# Fitting a nanobody to a helical DUF1476 surface

The starting design is a 116-residue nanobody that sits across the helices and an adjoining loop of its target, a DUF1476 domain-containing protein from Alphaproteobacteria.

Target sequence: MSGFDKRQKGEEAKFALDAELQFKASARRNKLLGLWVAETFLDKTGPDADAYAREVVAADMEKPGVDDVVEFVLKSVEGTGADLSEHRLRNKIDEFTALAVEQVKNEG

Starting nanobody: QLQLVESGGGLVQAGGSMRLSCAASGTLTINAMGWHRQAPGKQRELVAKIVGGIPKYDDSVKGRFTISRDNTKNTVYLQMNSLKVEDTAVYYCAAKSAEGDPKVYWGQGTQVTVSS

Structure prediction before any mutation:
Amino acid sequence: MSGFDKRQKGEEAKFALDAELQFKASARRNKLLGLWVAETFLDKTGPDADAYAREVVAADMEKPGVDDVVEFVLKSVEGTGADLSEHRLRNKIDEFTALAVEQVKNEG
Amino acid sequence: QLQLVESGGGLVQAGGSMRLSCAASGTLTINAMGWHRQAPGKQRELVAKIVGGIPKYDDSVKGRFTISRDNTKNTVYLQMNSLKVEDTAVYYCAAKSAEGDPKVYWGQGTQVTVSS
């Protein structure tokens, strides 16, 4: 009886943590992506790369998913000669998503 | 906390122009600002946003509407030209900060009515 009650409460807390984890991971992913784009394609470092990364985090404002971020990044590199396709960008987002989840888990 | 106050709405004849303003106040650094609209019986939809000086527009307003931002005043503007009856809606200012919990802040809305 008490084991069931503890298990039920543990599952509710884990569900809430998993949702918080996913929210934090999305923001971390966008920051990681922004730093990578800034340093790799926009010739930005230090505070300038940080400022760009904050813009990438903020670009995720109109709908669920990553489309807002993809559109912003592709527009940012337009005309720079960057070798960054939408396909490559989406693959990199997947890579940073996995890294962000691990980072948030390990920092908690 | 972040507060958004819209101004500039009202009644205008089709083919006319109108400029909306939205002033933001509060302690958060604002990284993105934009405008959404909600017509009667429809869902709220993006009209335009601006992030890092880069604008994005809904296809229905491209070439007619211009978004701009004055970072020194934390104010975003929407210049609406060649207005159509279908542009009639409540227009909402939106803003987002990368600080703290990332969420979208909304203004109270301003009515734009385009008469034929």
């Amino acid at each position: 009886m008490s084991g069931f009650d503890k298990r039920q409460k543990g599952e509710e807390a884990k569900f809430a943590l998993d949702a918080e984890l996913q929210f934090k991971a999305s923001a971390r992913r966008n920051k990681l992506l922004g730093l990578w784009v800034a340093e790799t394609f926009l010739d930005k470092t230090g505070p300038d790369a940080d400022a760009y990364a904050r813009e990438v985090v903020a670009a995720d404002m109109e709908k669920p998913g990553v489309d807002d971020v993809v559109e912003f990044v592709l527009k940012s590199v337009e005309g720079t000669g960057a070798d960054l396709s939408e396909h490559r960008l989406r693959n990199k987002i997947d890579e940073f998503t996995a890294l962000a989840v691990e980072q948030v888990k390990n920092e908690g | 906390q972040l507060q958004l106050v819209e101004s500039g709405g009202g009644l205008v004849q089709a083919g006319g122009s109108m400029r909306l303003s939205c002033a933001a106040s509060g302690t958060l650094t604002i990284n993105a600002m934009g405008w959404h609209r909600q017509a009667p019986g429809k869902q709220r939809e993006l009209v335009a946003k601006i992030v890092g000086g880069i604008p994005k527009y809904d296809d229905s307003v491209k070439g007619r509407f211009t978004i701009s931002r004055d970072n020194t005043k934390n104010t975003v503007y929407l210049q609406m030209n060649s207005l159509k009856v279908e542009d009639t809606a409540v227009y909402y200012c939106a803003a987002k900060s990368a600080e703290g919990d990332p969420k979208v802040y909304w203004g109270q809305g301003t009515q734009v009515t385009v008469s034929s």

Residues are numbered sequentially along each chain, without an antibody numbering scheme. Of the binder's three recognition loops, CDR1 lies against target R54, A58 and M61. CDR2 covers target F72 and brings lysines to the acidic E62 and E71, while CDR3 gathers around target V57 and M61.

All structures and binding effects here are computed estimates that await experimental confirmation. Each variant is made from, and compared with, the best design so far, called the incumbent.

## CDR3 and CDR2 around target M61 and F72

Predicted binding under V104K is severely impaired. Binder V104 rests against target M61, whereas the lysine variant cannot be placed reliably. A charged group is probably a poor substitute for a hydrocarbon beside methionine.

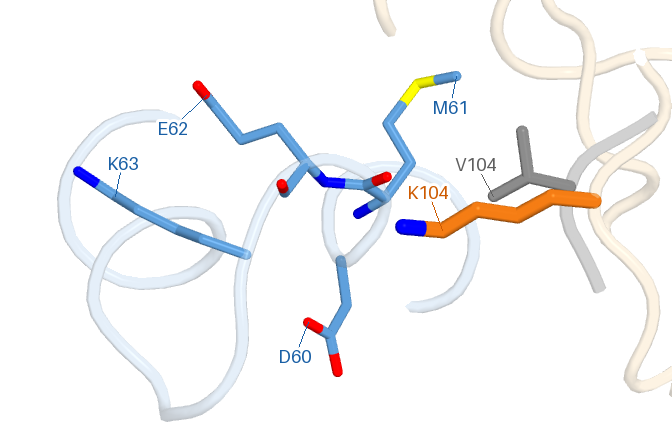
V104K is laid onto the earlier pose near target M61 and E62, with the old side chain gray, the new one orange and target residues blue. Here and below, any dashes link polar atoms that lie close in one sampled model; the text counts only contacts that most of the models share.

I54V is expected to weaken binding greatly. Binder I54 lies against target F72, K75 and S76, and with valine no dependable arrangement emerges. Valine is only one carbon smaller, which suggests that reach matters here.

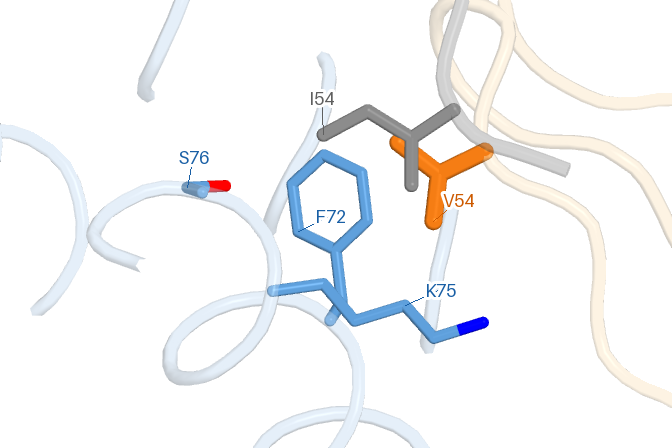
I54V is shown beside target F72, K75 and S76.

Relative to the incumbent, K56N/K96L makes the modelled interaction far weaker. Binder K56 forms salt bridges with target E62 and E71, while K96 touches target A58 and M61 and hydrogen-bonds to the D60 backbone. Neither replacement is charged, but the variant's placement is uncertain, and this comparison cannot divide the blame.

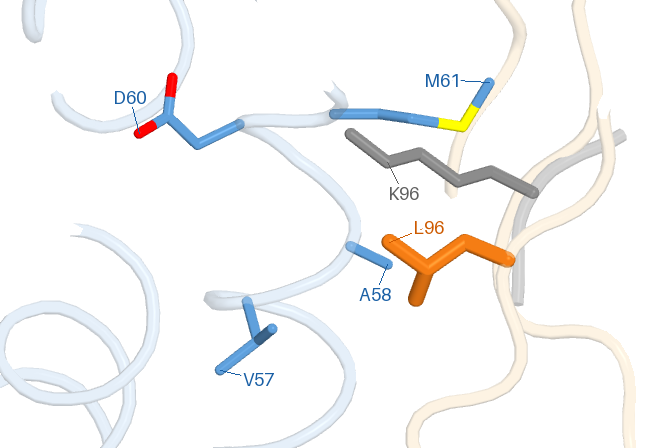
K96L appears with target V57, A58, D60 and M61.

With V51I/K56N, computed binding is essentially unaffected. Binder I51 keeps valine's contacts with target E55, A59 and F72. N56 loses the salt bridges but still touches target E71, and the backbone of binder P55 gains a hydrogen bond to target K75, perhaps in compensation. Tolerance of K56N here points tentatively to K96L as the previous variant's problem. The starting design remains the incumbent.

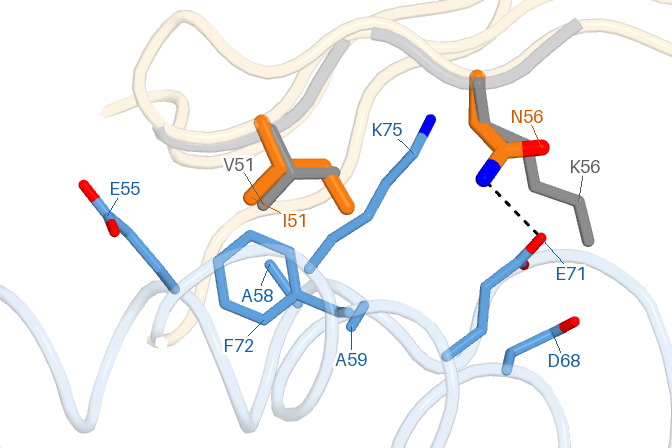
V51I/K56N is shown among target residues including E55, A59, E71 and F72.

The binder next receives K96A/V104I, and the predicted outcome is an improvement. A96 gives up lysine's contacts with target A58 and D60 but retains M61, while I104 reaches target E62 as well as M61. Binder P102 gains contact with target V57 and M61, although binder N31 and A32 part from target A58, and binder K49 from M61. CDR3 may settle more snugly around the methionine. Both mutations are carried forward and share the credit.

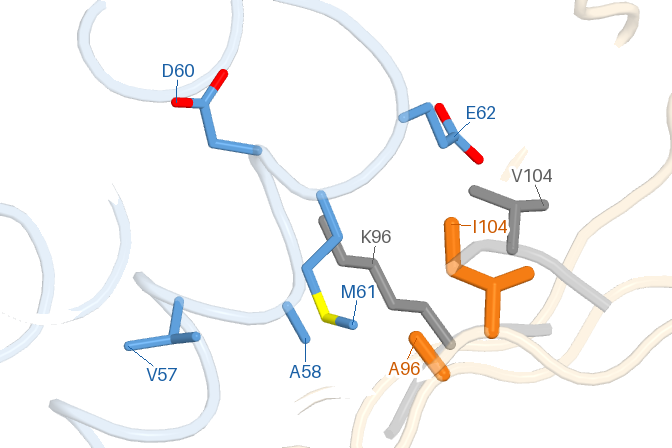
K96A/V104I appears with target V57, A58, D60, M61 and E62.

Under I54Q/P102W, modelled binding is badly impaired. In the incumbent, I54 meets target F72 and K75, and P102 meets target V57 and M61. The variant has no trustworthy placement. Polar glutamine beside an aromatic ring could be responsible, as could bulky tryptophan replacing a compact, rigid proline.

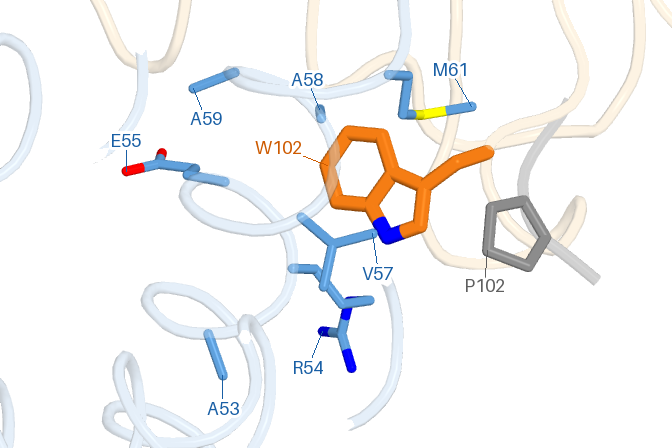
P102W is laid onto the earlier pose near target R54, V57, A58 and M61.

## CDR2 and its neighbours along the charged surface

The expectation for K49S is much weaker binding. Binder K49 hydrogen-bonds to the backbone of target A59 and forms salt bridges with E62 and D68. Short, neutral serine presumably cannot replace this network, and the complex is no longer well defined.

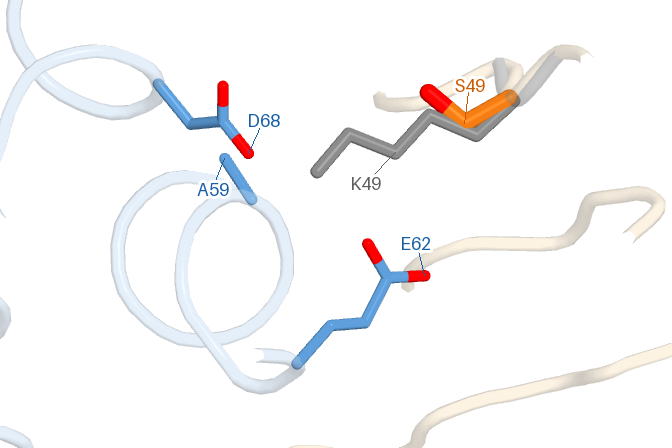
K49S is laid onto the earlier pose beside target A59, E62 and D68.

Compared with the incumbent, G52A makes the predicted interaction far weaker. Binder G52 only grazes target E55, and the alanine variant yields no reliable structure, so contacts explain little. The loop may need a backbone shape that glycine adopts more easily.

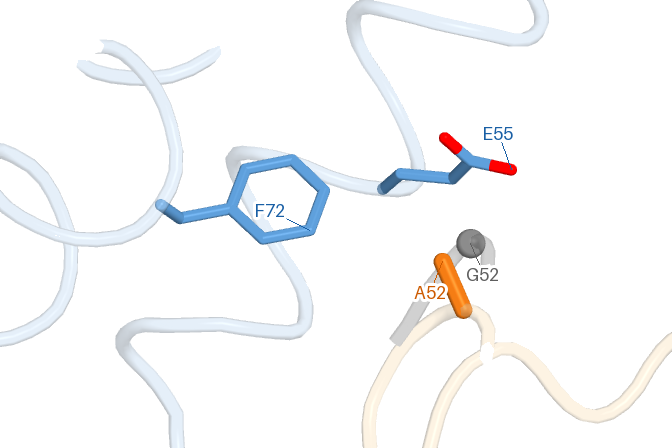
G52A is shown with target E55 and F72.

With P55T, computed binding improves. Binder P55 makes only glancing contact with target K75, whereas T55 forms a backbone hydrogen bond to it. Removing the proline ring may let the main chain adjust, so the benefit need not come from threonine's side chain. P55T joins the incumbent.

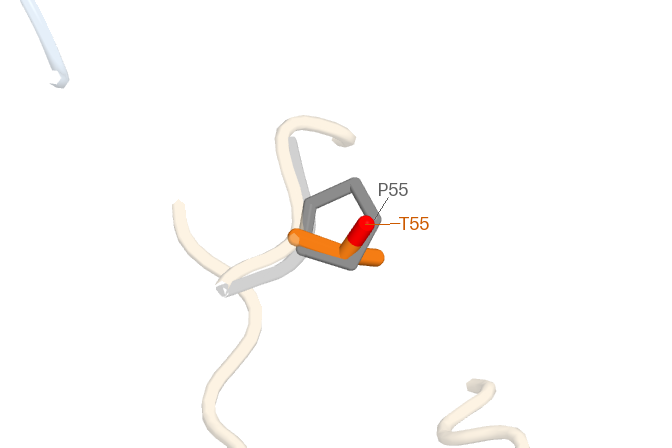
P55T is shown with no target residue close enough to be drawn.

The next variant carries G52A/S97F, and the predicted result is a steep decline. Binder A52 now rests against target E55, while F97, like the serine before it, hardly reaches target M61. Target R54 loses its contact with binder N31 and forms a salt bridge with binder E99. These contacts do not readily explain the loss. Since G52A was damaging alone, the effect of S97F remains unclear.

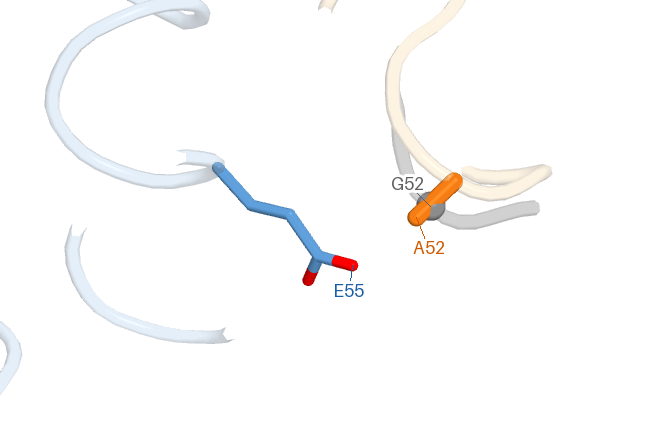
G52A appears beside target E55.

Predicted binding under N31D is improved. Binder N31 already lies against target R54, and aspartate preserves that contact while adding a salt bridge. The two side chains are nearly the same shape, so complementary charge is the likely cause. N31D is carried forward.

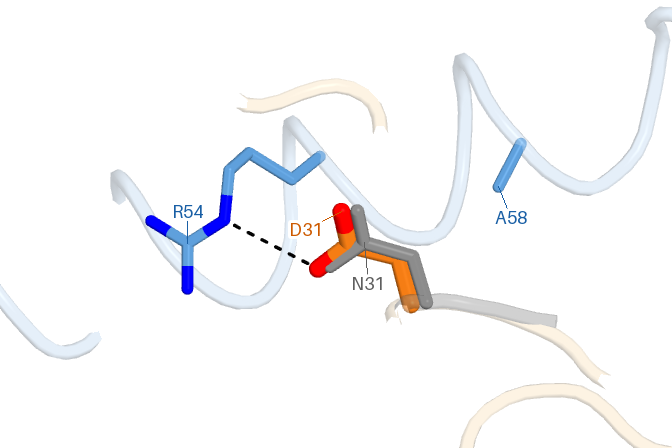
N31D is shown with target R54 and A58.

K56H is expected to weaken binding. In the incumbent, K56 forms salt bridges with target D68 and E71, whereas histidine offers only a hydrogen bond to E71. Being shorter and mostly neutral, it probably suits this acidic patch less well. Charge may not be indispensable, however, since K56N was tolerated alongside V51I.

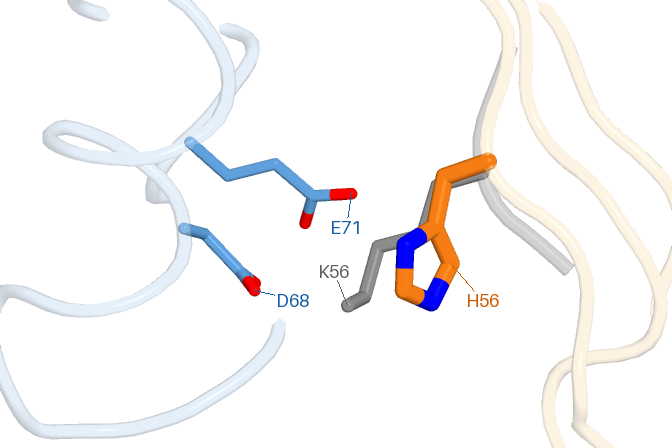
K56H appears with target D68 and E71.

Relative to the present incumbent, G52A alone makes the modelled interaction weaker. Alanine turns glycine's faint touch on target E55 into fuller contact, yet brings no benefit. This fits the inference that a methyl group here costs more in loop geometry than it returns in packing.

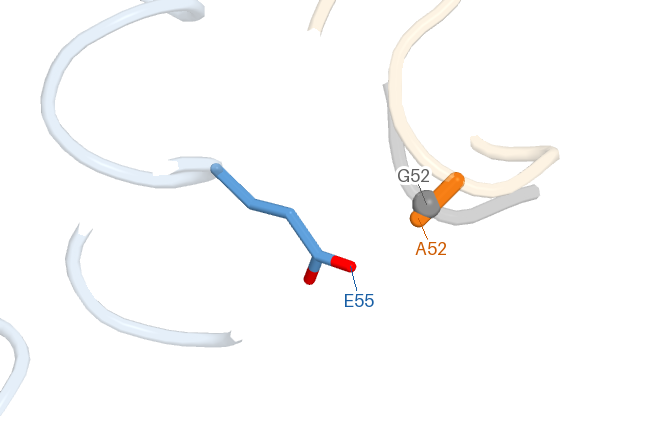
G52A is shown next to target E55.

With K49P, predicted binding suffers heavily. Proline has no charged amino group to reproduce lysine's links to target A59, E62 and D68, and it may also distort the binder's strand. The variant cannot be positioned with any certainty.

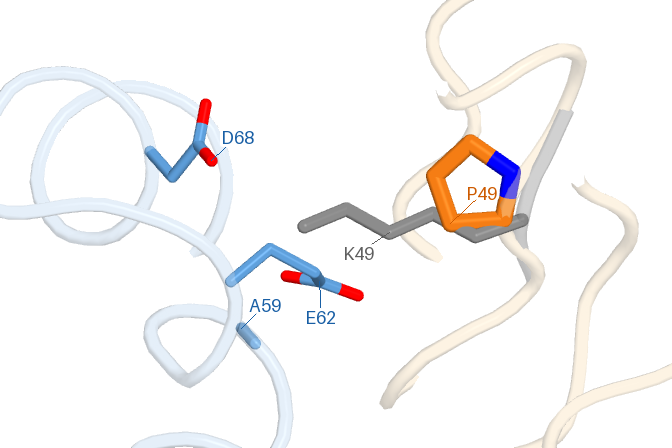
K49P is laid onto the earlier pose near target A59, E62 and D68.

The same position takes another mutation, K49L, and the computed outcome is a sharp decline. Again no credible arrangement emerges. Leucine supplies hydrocarbon bulk but cannot hydrogen-bond to target A59 or pair with E62 and D68. Taken with serine and proline, it suggests that lysine's long reach and charged tip are what matter.

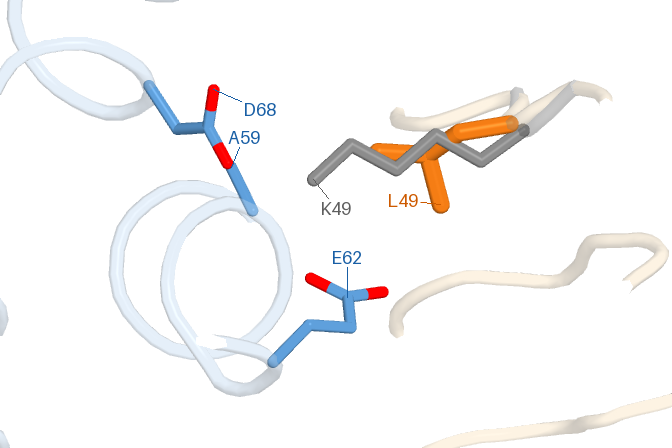
K49L is overlaid on the earlier pose with target A59, E62 and D68.

Under I54Y/I104V, predicted binding is impaired. Binder Y54 retains target F72 and K75 and gains contact and a hydrogen bond with E71, but loses S76. V104 keeps target M61 and loses E62. The backbone hydrogen bond from binder T55 to target K75 also disappears, and binder K56 comes near the like-charged target K63. These costs plausibly outweigh the new bond, though neither mutation is isolated.

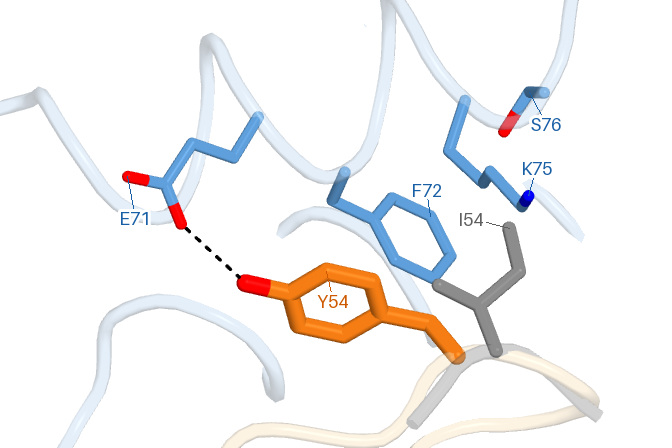
I54Y is shown with target E71, F72, K75 and S76.

## The interface as a whole

The best design in the series carries N31D/P55T/K96A/V104I. It is predicted to bind far better than the start, with a confidently modelled interface.

Final nanobody: QLQLVESGGGLVQAGGSMRLSCAASGTLTIDAMGWHRQAPGKQRELVAKIVGGITKYDDSVKGRFTISRDNTKNTVYLQMNSLKVEDTAVYYCAAASAEGDPKIYWGQGTQVTVSS

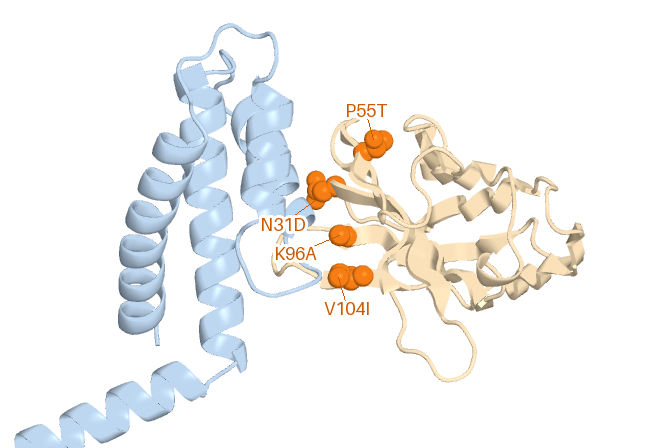
The final complex is shown with the target pale blue, the binder pale orange and side chains that differ from the start as orange spheres.

The predictions favor a binder that matches this target's charges. Binder K49 appears central, reaching target E62, D68 and the A59 backbone. Lysine is also preferred over histidine at binder position 56, facing target D68 and E71, while aspartate at 31 complements target R54.

They also favor closely fitted hydrophobic side chains: binder V51 and I54 over target F72, and the combination of small A96, compact P102 and I104 around target M61. The CDR2 backbone fares best with glycine at 52 and threonine in place of proline at 55.

The changes to avoid, on these predictions, are replacing binder K49, adding a side chain at 52, shortening I54 and placing lysine at 104 beside the target's methionine. Bulkier replacements at binder positions 54, 97 and 102, and leucine at 96, also merit caution, although each was tried only alongside another mutation.